# Fitting a minibinder to an ArsR family regulator

A binder at this site has to satisfy two kinds of chemistry at once. The target, an ArsR family transcriptional regulator from an unclassified Thermoplasma, presents helices and strands where aromatic and aliphatic surfaces lie among charged side chains. Covering the former can mean burying the latter, which is costly unless they find partners.

Target sequence, possibly a single domain: MTEDQGIEDLANDPILSSGARIGILIALFGVGKSTFTDLLRSTGLAKSSLYMHLQVLEKHGLITVKTEFTRARPRAIVRITEAGMKEINHYFDIIKRYFEEKR

Starting 89-residue binder: MSKKEFLKRLKESLMSYGEEGDDDEEEEEDAMYAMLMKNPEDVIKVVLEVFQEGSEKVRKKIIKMLEKFEKDGNPEVARRAKKLLEKLQ

Co-folded model of the target and the binder:
Amino acid sequence: MTEDQGIEDLANDPILSSGARIGILIALFGVGKSTFTDLLRSTGLAKSSLYMHLQVLEKHGLITVKTEFTRARPRAIVRITEAGMKEINHYFDIIKRYFEEKR
Amino acid sequence: MSKKEFLKRLKESLMSYGEEGDDDEEEEEDAMYAMLMKNPEDVIKVVLEVFQEGSEKVRKKIIKMLEKFEKDGNPEVARRAKKLLEKLQ
């Protein structure tokens, strides 16, 4: 459930306080899933940095990281969960309300 | 998929590592990176088995992959890769 929270709540949010994690959730929002490799390319993050952000997101239930085999090769697949979809929508709502309420 | 079947398929993949004719090597390395962090004991066992049973080419590719991981900025990945390299050498 989305709460009526303002911009100040973003700075202290364990997920949304990081532009990197917001970017990751946005990247997954449209496609539902991506490989770890494709996320490296699209985010421009160092491998260690991306993995650490994915660990935080997975610990909070917002994504999953699982190995799947395609053409007999392992691939690390990152999927956004329903909770992750709600989290990034919460971010969108905060930003939208901010601009609508500045009057 | 069962854990045993998963590890069997991972072993088969590593045995052919670097022999397919395309750019999937990067994706396989990235999968190994993620697995080493998430399920280190299983990955270590498979790597040791592949190193024992594999060709010299496969062994060299595994060493090269682990050397990349050893230099990673994530200290847990680097530590785990270093320990595995020590067991292989």

All structures and binding effects here are computed predictions, not measurements. Edited positions always belong to the binder, and each variant is built on and compared with the baseline, the best design so far.

## 1. Ser13 to Glu, Asp72 to Tyr

Ser13, in helix 1, grazes target Ala72, Arg73 and Pro74, while loop residue Asp72 brushes target Lys47 and Ser48. Predicted affinity sinks far below the baseline. Glu13 packs on target Arg73 and Pro74, but Tyr72 only skims the surface, and binder Glu26 and Tyr33 lose contacts. Either edit could be responsible.

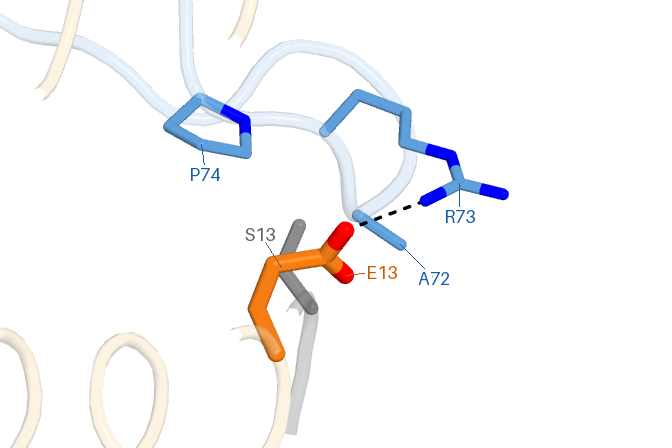
Ser13 to Glu beside target Ala72, Arg73 and Pro74, with the old side chain gray, the new one orange and target residues blue. Here and below, any dashes link polar atoms that lie close in one sampled model; the description keeps to bonds found in a majority of the models.

## 2. Ser13 to Ala, Glu28 to Tyr

Ser13 again has only glancing contacts, and Glu28, in helix 2, rests on target Pro74. The variant is predicted to bind better, and both edits enter the baseline. Ala13 now packs on that proline, and Tyr28 covers both it and target Arg73. A methyl and an aromatic ring plausibly suit proline's nonpolar face, though their contributions cannot be separated.

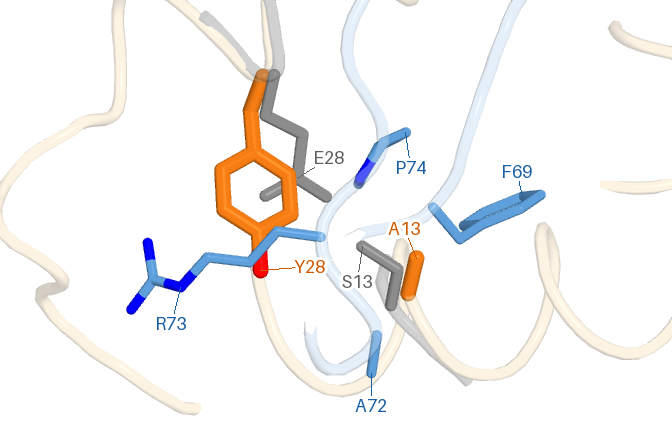
Ser13 to Ala and Glu28 to Tyr near target Phe69, Arg73 and Pro74.

## 3. Phe6 to Arg, Lys38 to Arg, Asp72 to Ser

Phe6, in helix 1, packs on target Thr67 and Phe69. Lys38, in helix 2, pairs with target Glu58 and hydrogen-bonds to the target Val65 backbone, while Asp72 is peripheral. The edits sharply reduce predicted binding. Arg38 preserves the lysine's interactions and Ser72 stays marginal, but Arg6 hardly reaches the target, making lost aromatic packing the likeliest cause.

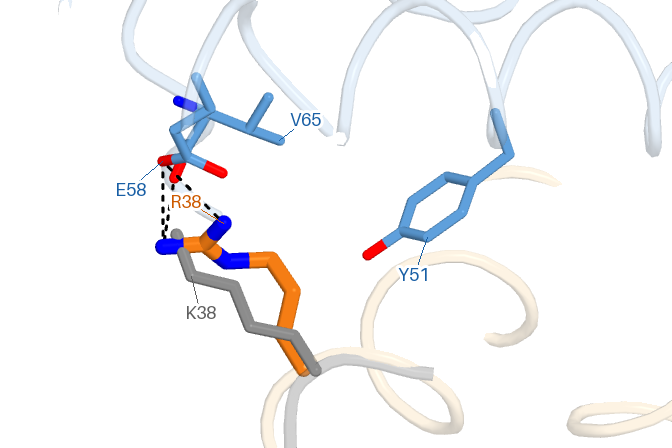
Lys38 to Arg near target Tyr51, Glu58 and Val65.

## 4. Tyr33 to Val

Tyr33, in helix 2, lies against target Phe36, Lys47 and Tyr51. Against the baseline, the prediction is worse. Val33 retains only target Tyr51, and binder Phe6, Glu26 and Met37 also shed contacts. Valine is probably too short to span this patch.

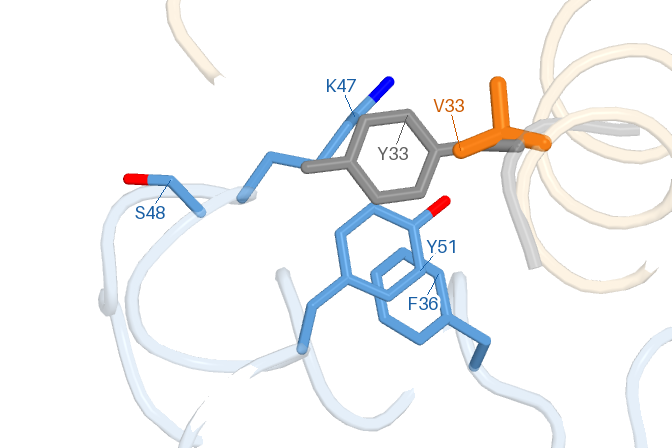
Tyr33 to Val beside target Phe36, Lys47 and Tyr51.

## 5. Arg9 to Ile, Tyr33 to Glu, Gly73 to Leu

Arg9 packs on target Phe69, Tyr33 spans its aromatic patch, and loop residue Gly73 grazes target Ser48. Computed affinity falls well below the baseline. Ile9 and Leu73 touch what their predecessors did. Glu33 forms a salt bridge with target Lys47 but leaves target Phe36, suggesting that charge pairing cannot replace the ring, although the other edits may contribute.

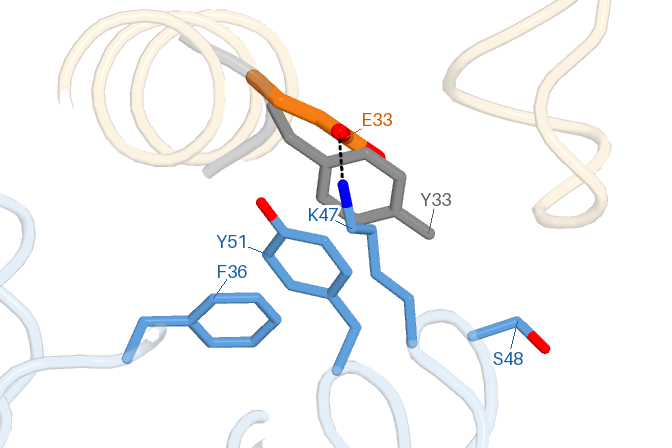
Tyr33 to Glu beside target Phe36, Lys47 and Tyr51.

## 6. Phe6 to Glu, Tyr33 to Val

These aromatics cover separate patches, Phe6 on target Thr67 and Phe69 and Tyr33 on the target's helical surface. The variant is expected to bind far worse. Val33 again keeps only target Tyr51, and Glu6 scarcely meets the strand. The drop exceeds that of Val33 alone, implicating position 6 as well.

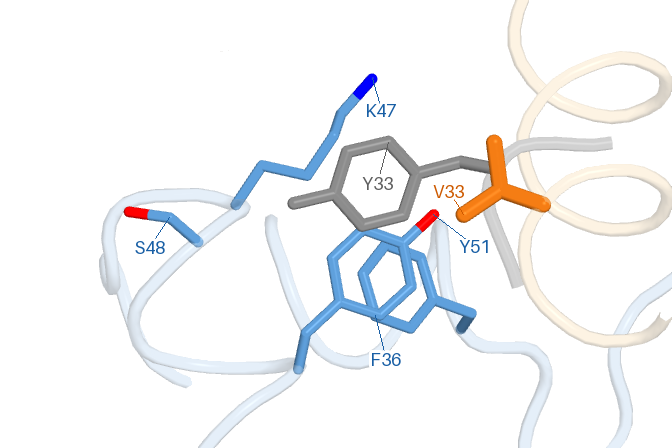
Tyr33 to Val near target Phe36, Lys47, Ser48 and Tyr51.

## 7. Ala31 to Lys, Tyr33 to Leu

Ala31, in helix 2, nestles against target Pro74 and Arg75, and Tyr33 covers target Phe36, Lys47 and Tyr51. The predicted effect is a large loss of binding. The complex cannot be modelled reliably, so the new contacts are unknown. A long cation beside target Arg75 could plausibly cause crowding and repulsion, on top of the missing ring.

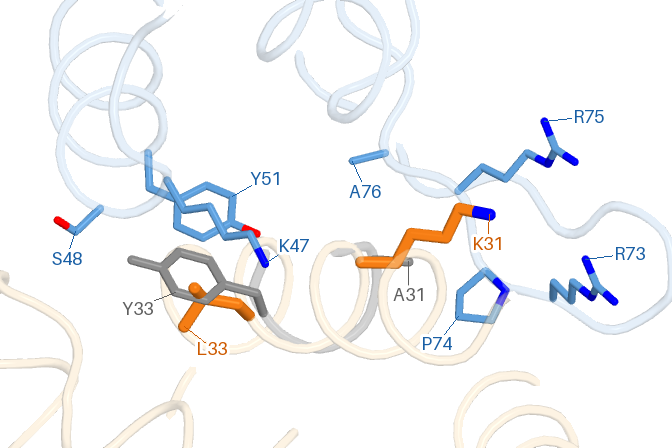
Ala31 to Lys and Tyr33 to Leu near target Tyr51, Pro74 and Arg75.

## 8. Phe6 to Tyr, Glu26 to Leu, Ala34 to Phe

Phe6 sits on the target strand. In helix 2, Glu26 packs on target Thr37 and pairs with target Arg41, and the Ala34 backbone hydrogen-bonds to target Tyr51. This variant comes out far weaker in the prediction. Tyr6 keeps the strand contacts, while Leu26 disengages. Phe34 reaches target Phe36, Tyr51, Val65 and Ala76, but binder Tyr33 loses that tyrosine, so excess bulk may compound the lost salt bridge.

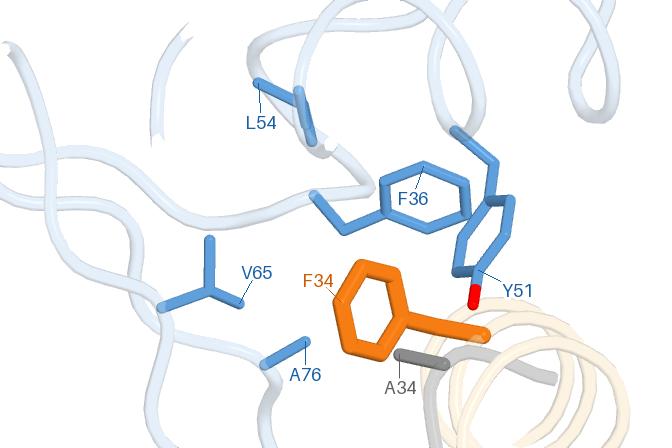
Ala34 to Phe among target Phe36, Tyr51, Val65 and Ala76.

## 9. Asp24 to Gly, Glu26 to Asp, Lys38 to Arg

Loop residue Asp24 brushes target Arg73, while Glu26 and Lys38 pair with target Arg41 and Glu58, respectively. Predicted affinity stays about level, and the baseline stands. Gly24 remains marginal and Asp26 loosens its hold, but Arg38 keeps its bonds and adds packing on target Val65. Small losses and gains may cancel.

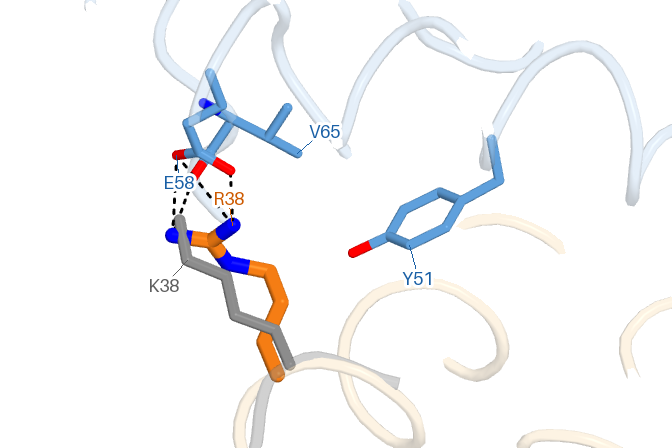
Lys38 to Arg beside target Glu58 and Val65.

## 10. Leu10 to Met

Leu10, in helix 1, packs on target Phe69. The model indicates neither gain nor loss, so leucine stays. Met10 touches the ring only lightly, suggesting that this contact is secondary.

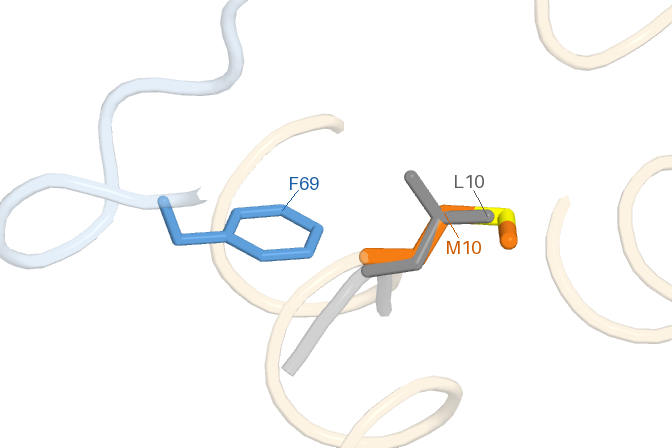
Leu10 to Met beside target Phe69.

## 11. Ser16 to Arg

Ser16, in helix 1, has no stable partner on the target. The edit improves predicted binding and joins the baseline. Arg16 itself only grazes target Ala72, but binder Arg9 gains a hydrogen bond to the target Arg71 backbone, and binder Asp24 pairs with target Arg41. The benefit may therefore be indirect.

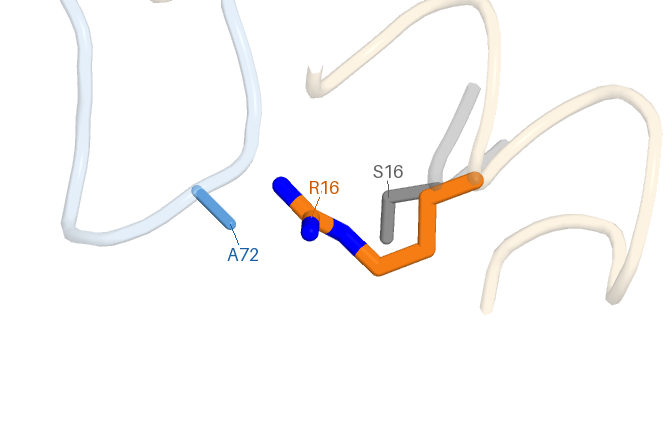
Ser16 to Arg near target Ala72.

## 12. Phe6 to Asp, Glu26 to Ala

Phe6 covers target Thr67 and Phe69, and Glu26 engages target Thr37 and Arg41. Relative to the baseline, computed binding is much worse. Both replacements barely reach the target, and the bonds just gained by binder Arg9 and Asp24 disappear. Again, a charged residue at position 6 appears to be a poor substitute for a ring, though Ala26 may share the blame.

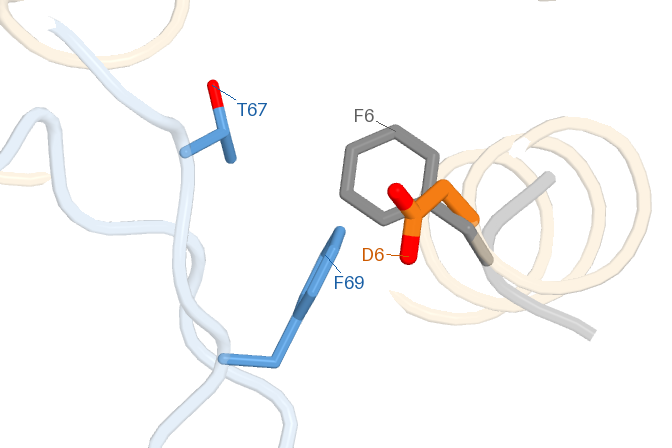
Phe6 to Asp near target Thr67 and Phe69.

## 13. Asp23 to Leu, Ala34 to Val, Asn39 to Lys

Ala34 now only grazes target Tyr51 and Ala76. In the loops, Asp23 brushes target Arg73 and Asn39 has no lasting contact. Predicted affinity rises, and all three edits carry forward. Val34 packs on target Phe36, Tyr51 and Ala76, while Leu23 and Lys39 make no steady contact. Valine probably fills the hydrophobic space without phenylalanine's crowding, although no variant isolates it.

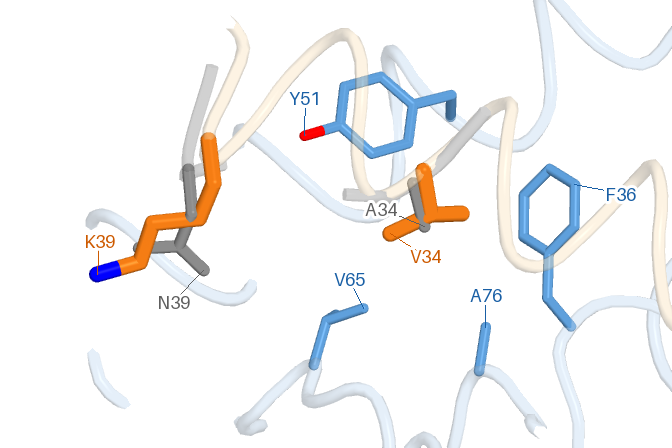
Ala34 to Val and Asn39 to Lys, with target Phe36, Tyr51, Val65 and Ala76.

## 14. Tyr28 to Phe, Asp30 to Phe

Tyr28 lies over target Arg73 and Pro74. Asp30, also in helix 2, packs on target Phe36, hydrogen-bonds to target Thr37 and pairs with target Lys47. The variant is predicted to bind much more weakly. Phe28 keeps only the proline. Phe30 packs on target Phe36, Tyr51 and Ala76 but forfeits the polar bonds, and binder Tyr33 loses contacts. Added nonpolar surface apparently cannot repay these losses.

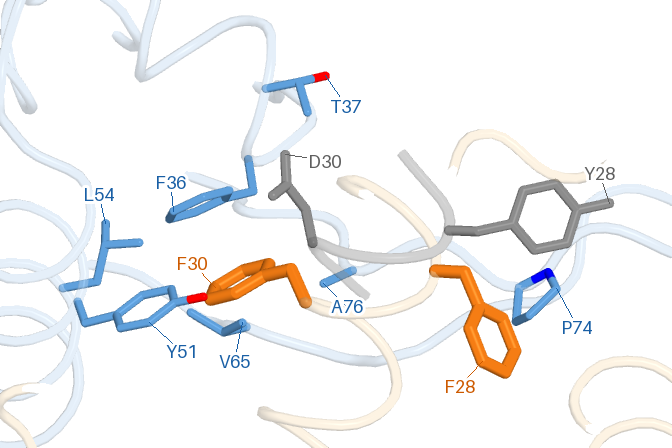
Asp30 to Phe and Tyr28 to Phe near target Phe36, Thr37, Tyr51 and Pro74.

## 15. Arg16 to Lys, Asp72 to Glu

In this baseline, Arg16 hydrogen-bonds to the target Ala72 backbone, and Asp72 skims target Lys47 and Ser48. The edits reduce predicted binding. Both preserve charge, yet neither new residue holds a contact, and binder Tyr33 leaves target Tyr51. Reach and hydrogen-bond geometry may matter more here than charge alone.

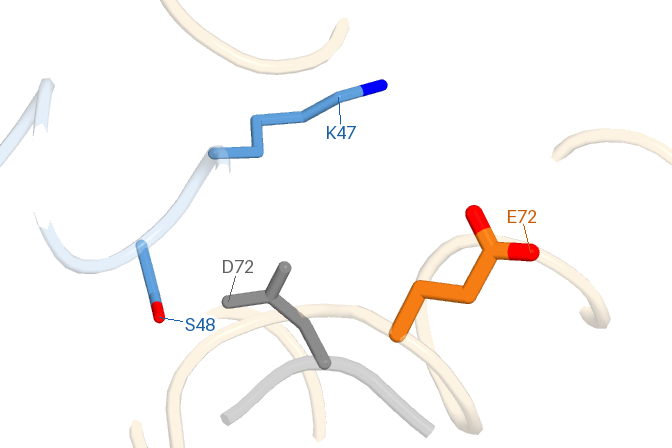
Asp72 to Glu near target Lys47 and Ser48.

## 16. Arg16 to Tyr, Lys38 to Ile

Arg16 bonds to the target Ala72 backbone, while Lys38 engages target Glu58 and Val65. Compared with the baseline, the prediction is weaker. Tyr16 packs on the alanine and Ile38 on the valine, but the hydrogen bonds and salt bridge are gone. Those polar partners probably need donors that the new side chains do not supply.

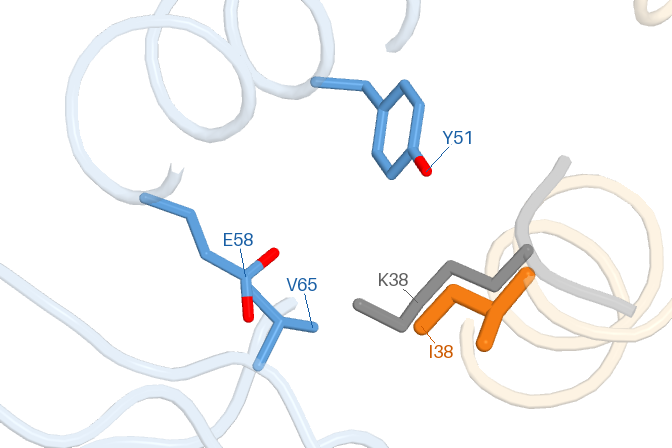
Lys38 to Ile beside target Glu58 and Val65.

## 17. Glu27 to Trp, Val34 to Glu, Asp72 to His

Glu27, in helix 2, pairs with target Arg75, Val34 occupies its hydrophobic niche, and Asp72 sits at the rim. Modelled affinity drops far below the baseline. Trp27 packs on target Thr37, Arg41 and Arg75 without the salt bridge, and His72 stays marginal. Glu34 leaves target Phe36 and Tyr51 and hydrogen-bonds to target Thr67. A lost ion pair and a charge in nonpolar surroundings could both contribute.

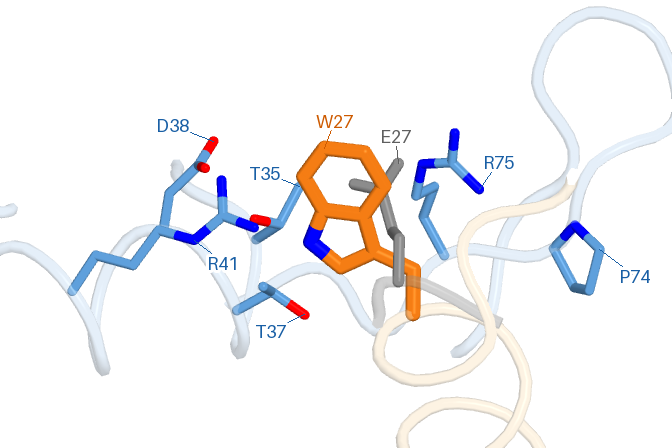
Glu27 to Trp near target Thr37, Arg41 and Arg75.

## 18. Asp24 to Leu, Ala31 to Gly

Asp24 pairs with target Arg41, and Ala31 fits against target Pro74 and Arg75. The variant is expected to bind worse and is set aside. Leu24 trades its salt bridge for packing on target Arg73, while Gly31 hardly touches the proline. Glycine may both leave a gap and loosen the helix, though either edit could explain the decline.

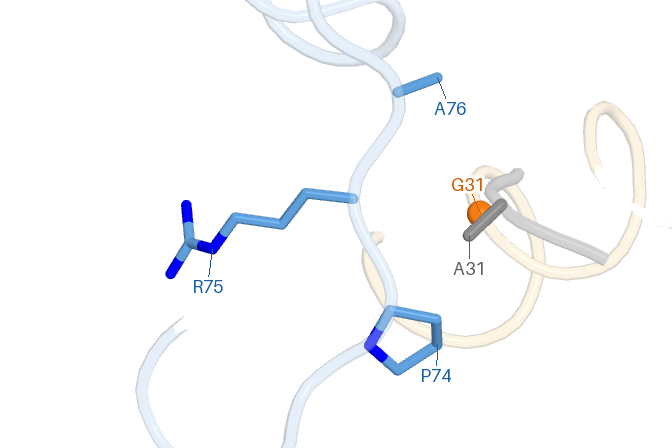
Ala31 to Gly beside target Pro74, Arg75 and Ala76.

## What this target wants

The best design is variant 13, combining Ala13, Arg16, Leu23, Tyr28, Val34 and Lys39. It has a confidently modelled interface and is predicted to bind far better than the start.

Final sequence: MSKKEFLKRLKEALMRYGEEGDLDEEEYEDAMYVMLMKKPEDVIKVVLEVFQEGSEKVRKKIIKMLEKFEKDGNPEVARRAKKLLEKLQ

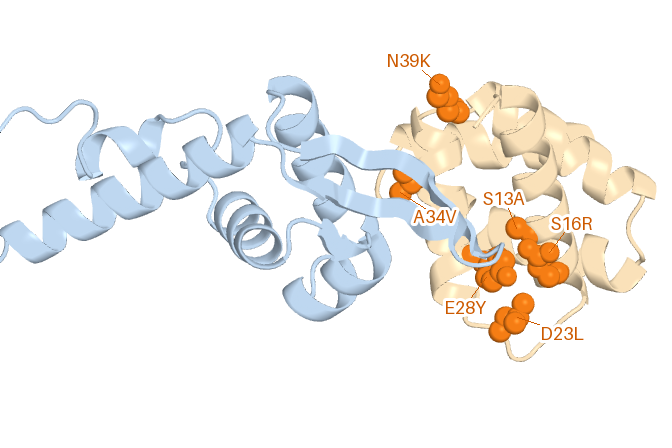
The final complex, with the target pale blue, the binder pale orange and side chains that differ from the start as orange spheres.

The predictions favor aromatic rings at binder position 6, against target Thr67 and Phe69, and at 33, across target Phe36, Lys47 and Tyr51. Around target Pro74 they favor alanines at 13 and 31 and tyrosine at 28. Position 34 appears to suit a modest hydrophobe such as valine.

They also favor keeping the polar partnerships: binder acids at 24 and 26 for target Arg41, at 27 for target Arg75 and at 30 for target Lys47, a cation at 38 for target Glu58, and arginine at 16 near the target Ala72 backbone. Many of these preferences rest on combined edits and remain tentative. The changes to avoid are charges in place of the aromatic anchors, bulk at 31 or 34, and nonpolar packing bought at the expense of a salt bridge.